# Shaping a nanobody against a LysR family activator

A helix of the target presents a glutamate to the binder, a side chain that offers both a carbon stem to pack against and a charged tip for hydrogen bonds. The target is the hca operon transcriptional activator, a bacterial LysR family protein, possibly represented here by just one domain. All structures and outcomes below are computed predictions, and real binding may differ.

Target sequence: MELRHLRYFIGVVETGSFTAAAEHLHTAQPSLSRQIRDLEAYVGTTLLTRTSRHLELTNAGRVFLDEARLTLAQAEGFYPISTDGLKRADKLHITFACNWL

Starting nanobody: QVQLVESGGGLVQAGGSLRLSCAASGRTDSIISMGWFRQAPGKEREFVAAIAWYGGRPYYADSVKGRFTISRDNAKNTVYLQMNSLKPEDTAVYYCAALTLERYGDRYILEHYWGQGTQVTVSS

Predicted structure:
Amino acid sequence: MELRHLRYFIGVVETGSFTAAAEHLHTAQPSLSRQIRDLEAYVGTTLLTRTSRHLELTNAGRVFLDEARLTLAQAEGFYPISTDGLKRADKLHITFACNWL
Amino acid sequence: QVQLVESGGGLVQAGGSLRLSCAASGRTDSIISMGWFRQAPGKEREFVAAIAWYGGRPYYADSVKGRFTISRDNAKNTVYLQMNSLKPEDTAVYYCAALTLERYGDRYILEHYWGQGTQVTVSS
């Protein structure tokens, strides 16, 4: 439900790699994997699967990606220059949460 | 289905700069990001940088942060890597990569497409 879960999910998808995403997000790969599993538990469905050779998104994952990108773009546009903007973006958009709650 | 052509590699002295380019052609409508990996002789290919097609969010390996800048021109399906403050440790073959999200039935598969690579050599 927090913005960091959206950043984690988007980062994994856009890099295609848990390792690259973890490095960018300054976290360990096992922690990132756990956060993605926690996100899926919160949403109530699988979004991302890893096969032996590649990453896949479920249909729910594809929809979630689009909505997560929009939500994160709004949050980052709300953070123009100051740390005060960061605190207000933590109270982001109930619309996204309602779609997945 | 995606072809990638890199250019801009070469020989440069330590502290110098190079700019790499990579143009994508073919089925480019499924690209969600493009970026760069590198491989030194006897080492594994490693991530360098990527940029998201939507929103332009950049990603960098820790080893290149602050020195390399990735950018894109979506109209040309082209990504650029500006490499500043080059070190001998940056010597490698640099591979352009495109990441696509392709529908297969009820799933979407993340696929990588690779260029042939361009040599970057940084002399001391």
């Amino acid at each position: 439900m927090e913005l960091r879960h959206l950043r984690y999910f988007i980062g994994v998808v856009e890099t295609g790699s848990f390792t690259a995403a973890a490095e960018h997000l300054h976290t360990a790969q096992p922690s990132l994997s756990r956060q993605i599993r926690d996100l899926e538990a919160y949403v109530g469905t699988t979004l991302l699967t890893r096969t032996s050779r590649h990453l896949e998104l479920t249909n729910a994952g594809r929809v979630f990606l689009d909505e997560a990108r929009l939500t994160l773009a709004q949050a980052e546009g709300f953070y123009p220059i100051s740390t005060d903007g960061l605190k207000r973006a933590d109270k982001l958009h109930i619309t996204f949460a309602c779609n997945w709650l | 289905q995606v072809q990638l052509v890199e250019s801009g590699g070469g020989l440069v002295q330590a502290g110098g700069s190079l700019r790499l380019s990579c143009a994508a052609s073919g089925r480019t409508d499924s690209i969600i990001s493009m970026g760069w990996f590198r491989q030194a002789p006897g080492k594994e290919r490693e991530f360098v940088a990527a940029i998201a097609w939507y929103g332009g969010r950049p990603y960098y390996a820790d080893s290149v942060k602050g020195r390399f800048t990735i950018s894109r021109d979506n109209a040309k399906n082209t990504v650029y890597l500006q490499m500043n403050s080059l070190k001998p440790e940056d010597t490698a073959v640099y591979y352009c990569a495109a990441l696509t999200l392709e529908r297969y039935g009820d799933r979407y598969i993340l696929e990588h497409y690779w260029g042939q690579g361009t040599q970057v050599t940084v002399s001391s």

Numbering runs sequentially along each chain and follows no antibody scheme. The glutamate is target E14, and the nanobody surrounds it with residues from its three binding loops, CDR1, CDR2 and CDR3. Every mutation is in the nanobody, and each variant is compared with the parent sequence, the best design up to that point.

## The CDR2 and CDR3 contacts

The first variant is R57->D + Y108->T. In CDR2, R57 packs against target L72 and forms a salt bridge with target E76. In CDR3, Y108 lies against target N59 and R62 and shares a backbone hydrogen bond with target L57. The predicted interaction suffers greatly, and no reliable binding arrangement emerges. Aspartate may repel target E76, while threonine offers much less surface than a tyrosine ring.

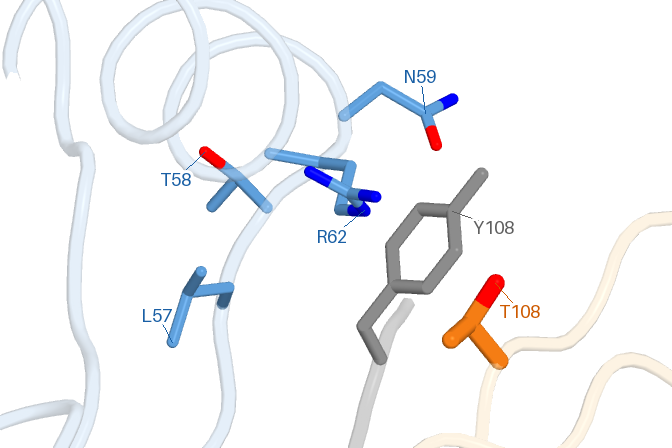
Y108->T overlaid on the parent pose near target L57, N59 and R62, with the old side chain gray, the new one orange and target residues blue. Each close-up shows one of several predicted models, with close polar atoms joined by dashes; the text goes by what most predictions agree on, which may be fewer bonds.

L99->T + Y108->Q replaces the same tyrosine along with a CDR3 leucine that covers target E14, T15 and G16. Predicted affinity worsens sharply, and the binder's placement becomes uncertain. Both new side chains are polar, so a loss of nonpolar packing is a plausible cause.

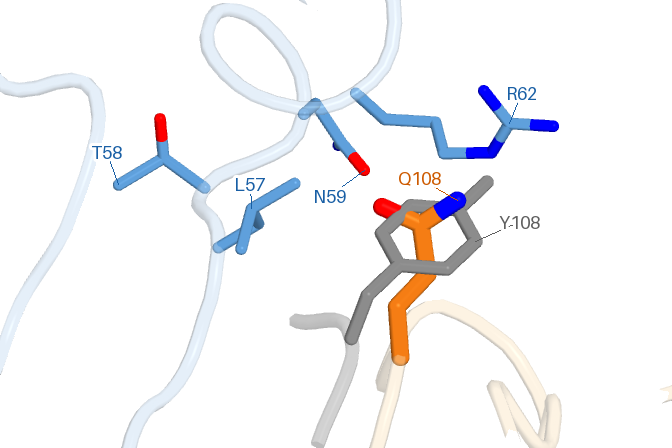
Y108->Q overlaid on the parent pose beside target L57, N59 and R62.

In Y59->M + R107->L, the original CDR2 tyrosine rests on target G11, E14, T15 and H24 and hydrogen bonds to E14. The CDR3 arginine packs against target E56 and forms a salt bridge with it. This variant is expected to lose much of its affinity, and it has no dependable pose. Methionine lacks the hydroxyl and leucine lacks the charge, which probably leaves both target glutamates without their polar partners.

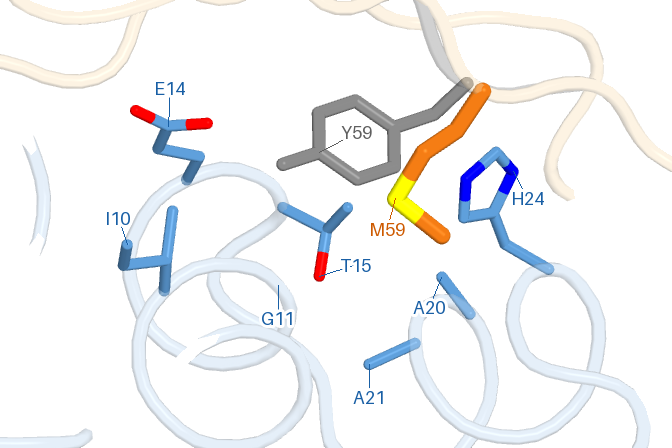
Y59->M overlaid on the parent pose among target G11, E14, T15 and H24.

L101->I + Y108->M alters the CDR3 residues that share target R62, with L101 also touching target L57. Grafting these mutations onto the parent sequence greatly loosens its modelled grip and leaves its position unresolved. Nonpolar character alone seems insufficient: isoleucine branches closer to the backbone than leucine, and methionine has no flat ring.

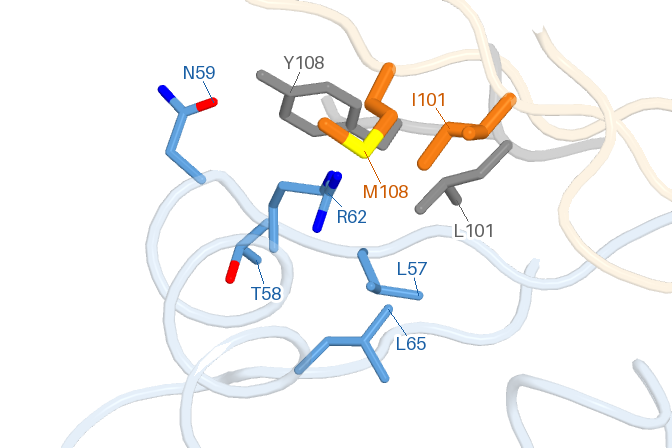
L101->I + Y108->M overlaid on the parent pose near target L57, N59, R62 and L65.

R57->S + R107->Y exchanges the arginines paired with target E76 and E56. This variant is predicted to bind far worse, with no trustworthy set of contacts. Neither replacement is charged, so losing the salt bridges is the likely explanation.

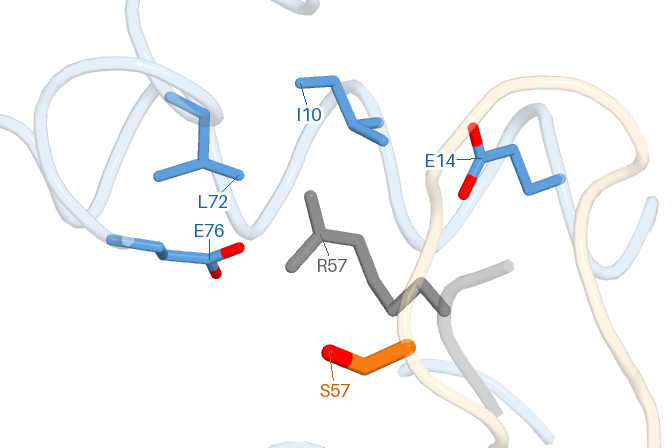
R57->S overlaid on the parent pose near target E14, L72 and E76.

A52->S + R107->Y again replaces the partner of target E56, this time with a CDR2 alanine that sits against target E14. Computationally, it binds very unfavorably compared with the parent sequence and finds no convincing pose. The recurring R107->Y is a suspect, although serine's added hydroxyl could also disturb a close fit.

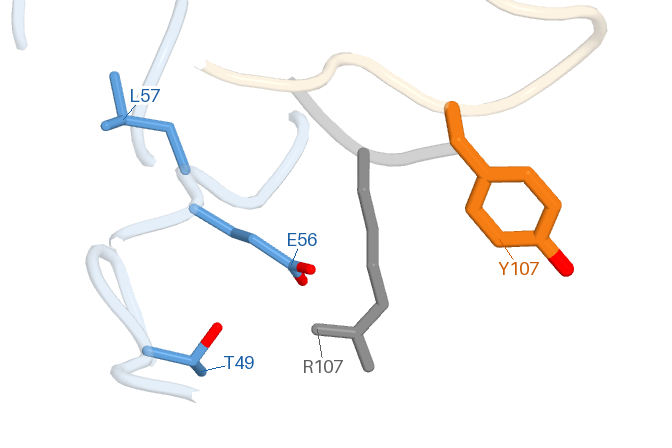
R107->Y overlaid on the parent pose beside target T49, E56 and L57.

## The interface rim and the target's strand

Y54->E + Y104->S changes peripheral tyrosines. Y54 in CDR2 only grazes target E14 and R69, and Y104 in CDR3 has no lasting target contact. The predicted interaction benefits greatly, and this variant becomes the parent sequence.

E54 still only grazes the same residues, and S104 stays clear of the target. Elsewhere, binder R57 loses its packing on target L72. Framework D62 gives up a backbone hydrogen bond to target E23, but also escapes that residue's like charge. Relief of this repulsion, or attraction between E54 and target R69, may help, though the contacts do not clearly explain so large a gain.

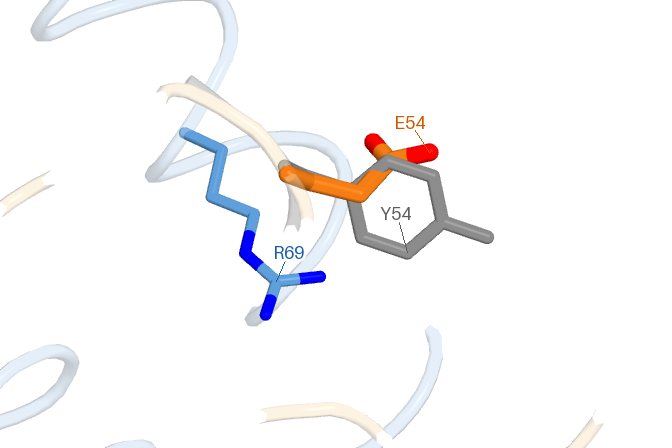
Y54->E beside target R69.

Y108->R + L110->M alters the stretch of CDR3 that runs along a target strand. Y108 bonds to the backbone of target L57, while L110 bonds to the backbone of target L55 and packs against target V13 and L55. Expected affinity worsens markedly, and no reliable pose remains. Arginine would bring a positive charge close to target R62, which may be the more disruptive change.

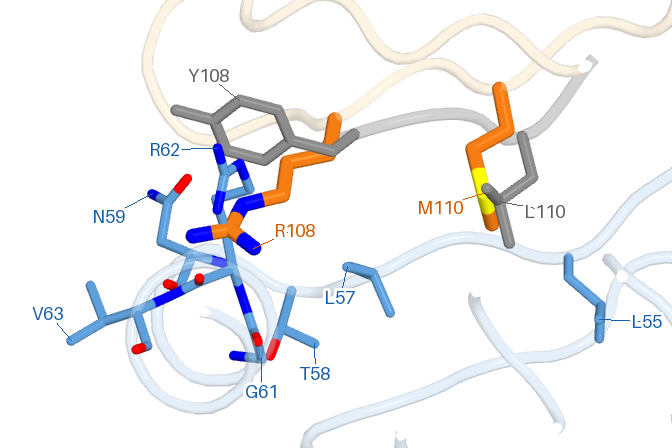
Y108->R + L110->M overlaid on the parent pose near target L55, L57, N59 and R62.

I109->T + L110->F changes the same leucine and its neighbor, which rests on target H54 and E56. The variant is predicted to lose a great deal of affinity, and its placement is uncertain. Threonine reduces the nonpolar surface, and phenylalanine may be too bulky for the space by target V13 and L55.

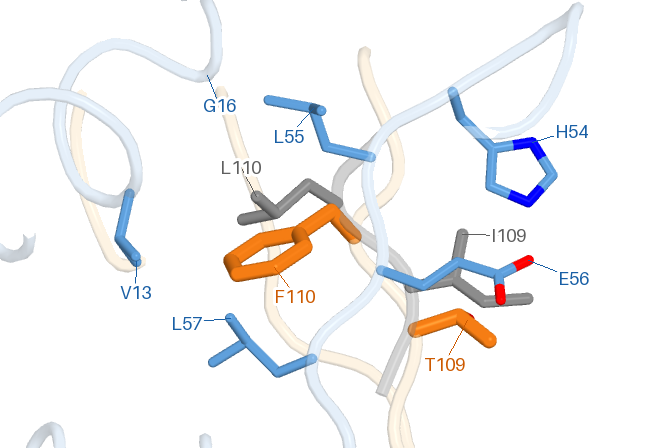
I109->T + L110->F overlaid on the parent pose near target V13, H54, L55 and E56.

Y108->T + L110->F replaces the residues whose backbones bond to target L57 and L55. Adding this pair to the parent sequence severely loosens its predicted grip, with no settled arrangement. Both replacements can still form backbone hydrogen bonds, so poor side chain fit is the likelier cause.

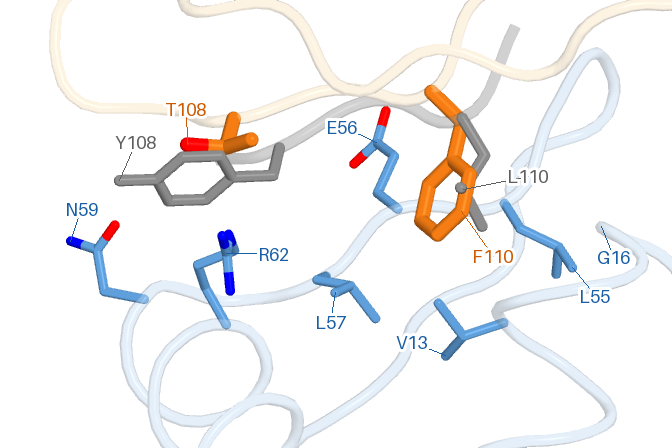
Y108->T + L110->F overlaid on the parent pose near target V13, L55, L57 and R62.

## The helical faces around target R69 and E14

W53->Y + G55->Y changes CDR2 residues that make no steady contact with the target. This variant is predicted to bind better, and both mutations join the parent sequence.

Y53 still makes no lasting contact, but Y55 now lies across target R69, L70 and A73. Binder R57 regains target L72, and binder H112 gains a hydrogen bond to the backbone of target T15. The new ring probably helps by covering nonpolar helix surface that glycine cannot reach.

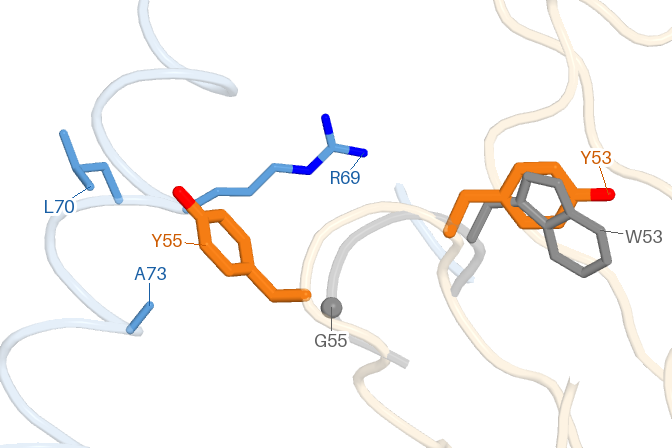
W53->Y + G55->Y near target R69, L70 and A73.

A52->F + L99->S changes the alanine against target E14 and the leucine over target E14, T15 and G16. In the calculations, it binds much less favorably than the parent sequence and has no dependable pose. Phenylalanine may crowd the glutamate, while serine, like threonine earlier, would give up much of the leucine's cover.

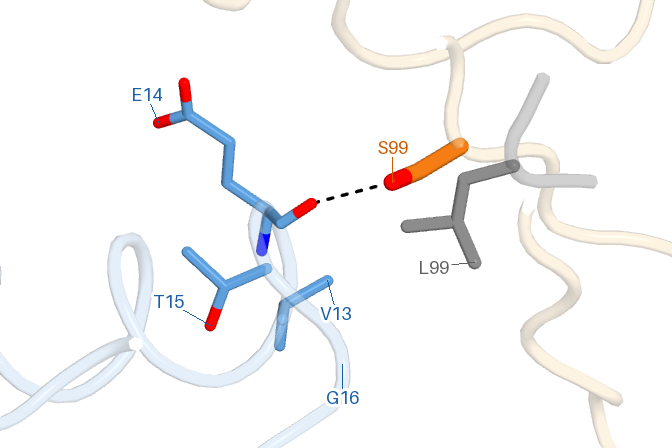
L99->S near target V13, E14, T15 and G16.

Y55->H + L110->M replaces the ring on target R69, L70 and A73 and the leucine against target V13 and L55. The modelled interaction suffers. H55 keeps target R69 and A73 but loses L70, whereas M110 retains the leucine's packing partners and backbone bond. The smaller, more polar ring is the likelier cause, although methionine may contribute.

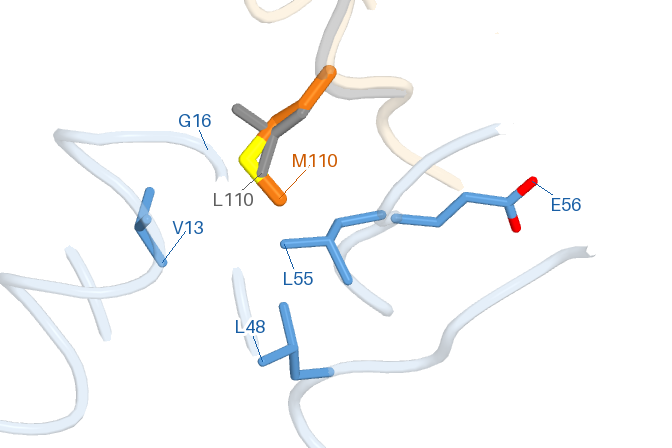
L110->M beside target V13, L48 and L55.

Y55->G + D106->Y removes that same ring and replaces a CDR3 aspartate that just brushes target N59. Predicted affinity worsens. G55 has no steady target contact, and Y106 still only brushes target N59. Together with the histidine variant, this supports the inference that a full tyrosine ring at position 55 is useful.

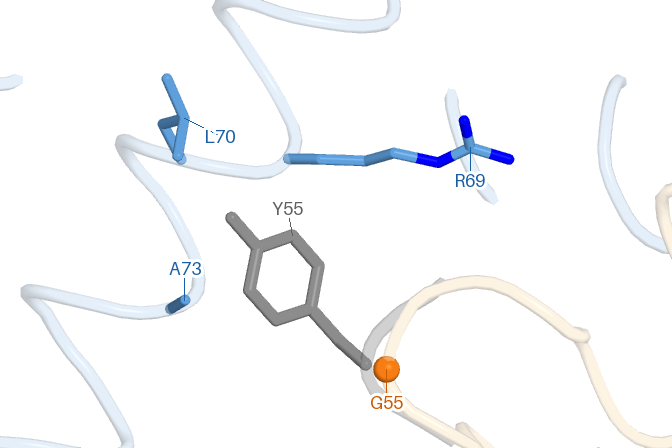
Y55->G beside target R69, L70 and A73.

I32->T + Y59->S alters the CDR1 isoleucine on target V13 and the tyrosine that covers and hydrogen bonds to target E14. The variant is expected to lose much of its affinity, and its position cannot be assigned with confidence. Serine keeps a hydroxyl but probably lacks the reach and surface of tyrosine, and threonine is a poorer nonpolar partner for valine.

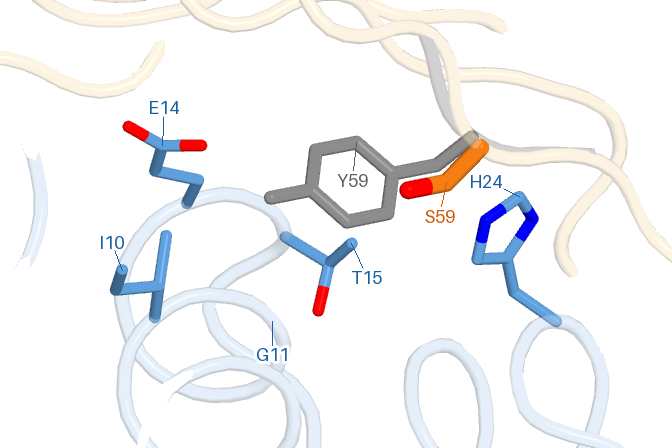
Y59->S overlaid on the parent pose near target G11, E14, T15 and H24.

S33->A + R57->H replaces a CDR1 serine that hydrogen bonds to the backbone of target E14, along with the arginine on target L72 and E76. Introducing these mutations greatly loosens the modelled grip. A33 and H57 merely graze target E14, the old hydrogen bond and salt bridge are gone, and binder I32 loses its packing on target V13. Alanine has no hydroxyl, and histidine is short and usually uncharged, which likely accounts for the missing polar links.

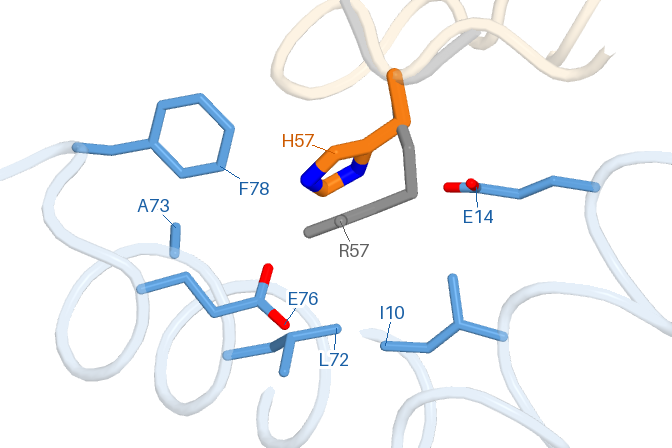
R57->H near target E14, L72 and E76.

R107->Y + Y108->P changes the arginine that now packs against target T58 as well as pairing with target E56, and the tyrosine on target L57, N59 and R62. This variant is predicted to bind far worse, with no credible pose. Beyond the loss of charge and ring, proline lacks an amide hydrogen and restricts the backbone, so it may disrupt pairing with the target strand.

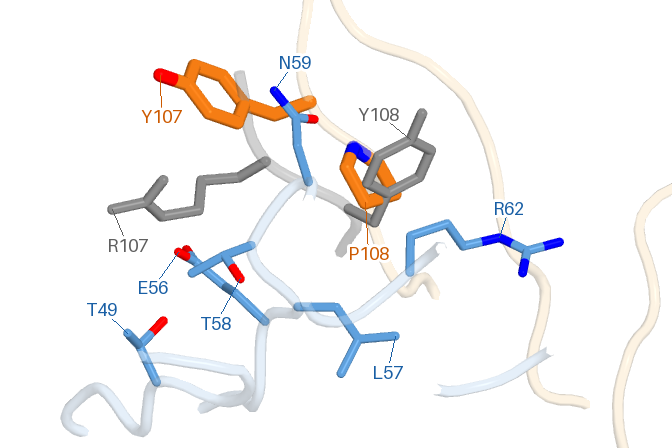
R107->Y + Y108->P overlaid on the parent pose near target E56, L57, N59 and R62.

## What the target wants from a binder

The best design carries W53->Y + Y54->E + G55->Y + Y104->S. It has a confidently modelled interface and is predicted to bind far better than the starting nanobody.

Final nanobody: QVQLVESGGGLVQAGGSLRLSCAASGRTDSIISMGWFRQAPGKEREFVAAIAYEYGRPYYADSVKGRFTISRDNAKNTVYLQMNSLKPEDTAVYYCAALTLERSGDRYILEHYWGQGTQVTVSS

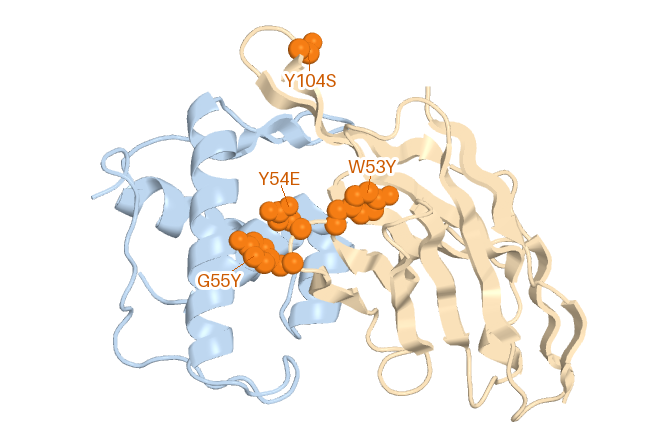
The whole final complex, with the target pale blue, the binder pale orange and side chains that differ from the start as orange spheres.

Because mutations come in pairs, the preference at any single position is an inference. Around target V13 to G16, the predictions favor the binder's nonpolar I32 and L99, a small A52, and the hydrogen bonding of S33 and Y59. Binder H112 adds a bond to the backbone of target T15, and framework F47, Y60, D62 and K65 extend the interface over target A20, H24 and H26.

Along the target strand, the predictions favor keeping the CDR3 backbone paired with target L55 and L57, supported by an aromatic Y108 and aliphatic L101, I109 and L110. Target E56 and E76 appear to want long, positive partners, supplied by binder R107 and R57. The helix face at target R69, L70 and A73 suits a broad ring at binder position 55, with E54 also resting against target R69 in the final model.

The predictions argue against removing those arginines, shrinking the packing side chains or making them polar, adding bulk at binder positions 52 and 110, and placing a positive charge or proline at 108. They favor preserving the established contacts and making changes at the rim.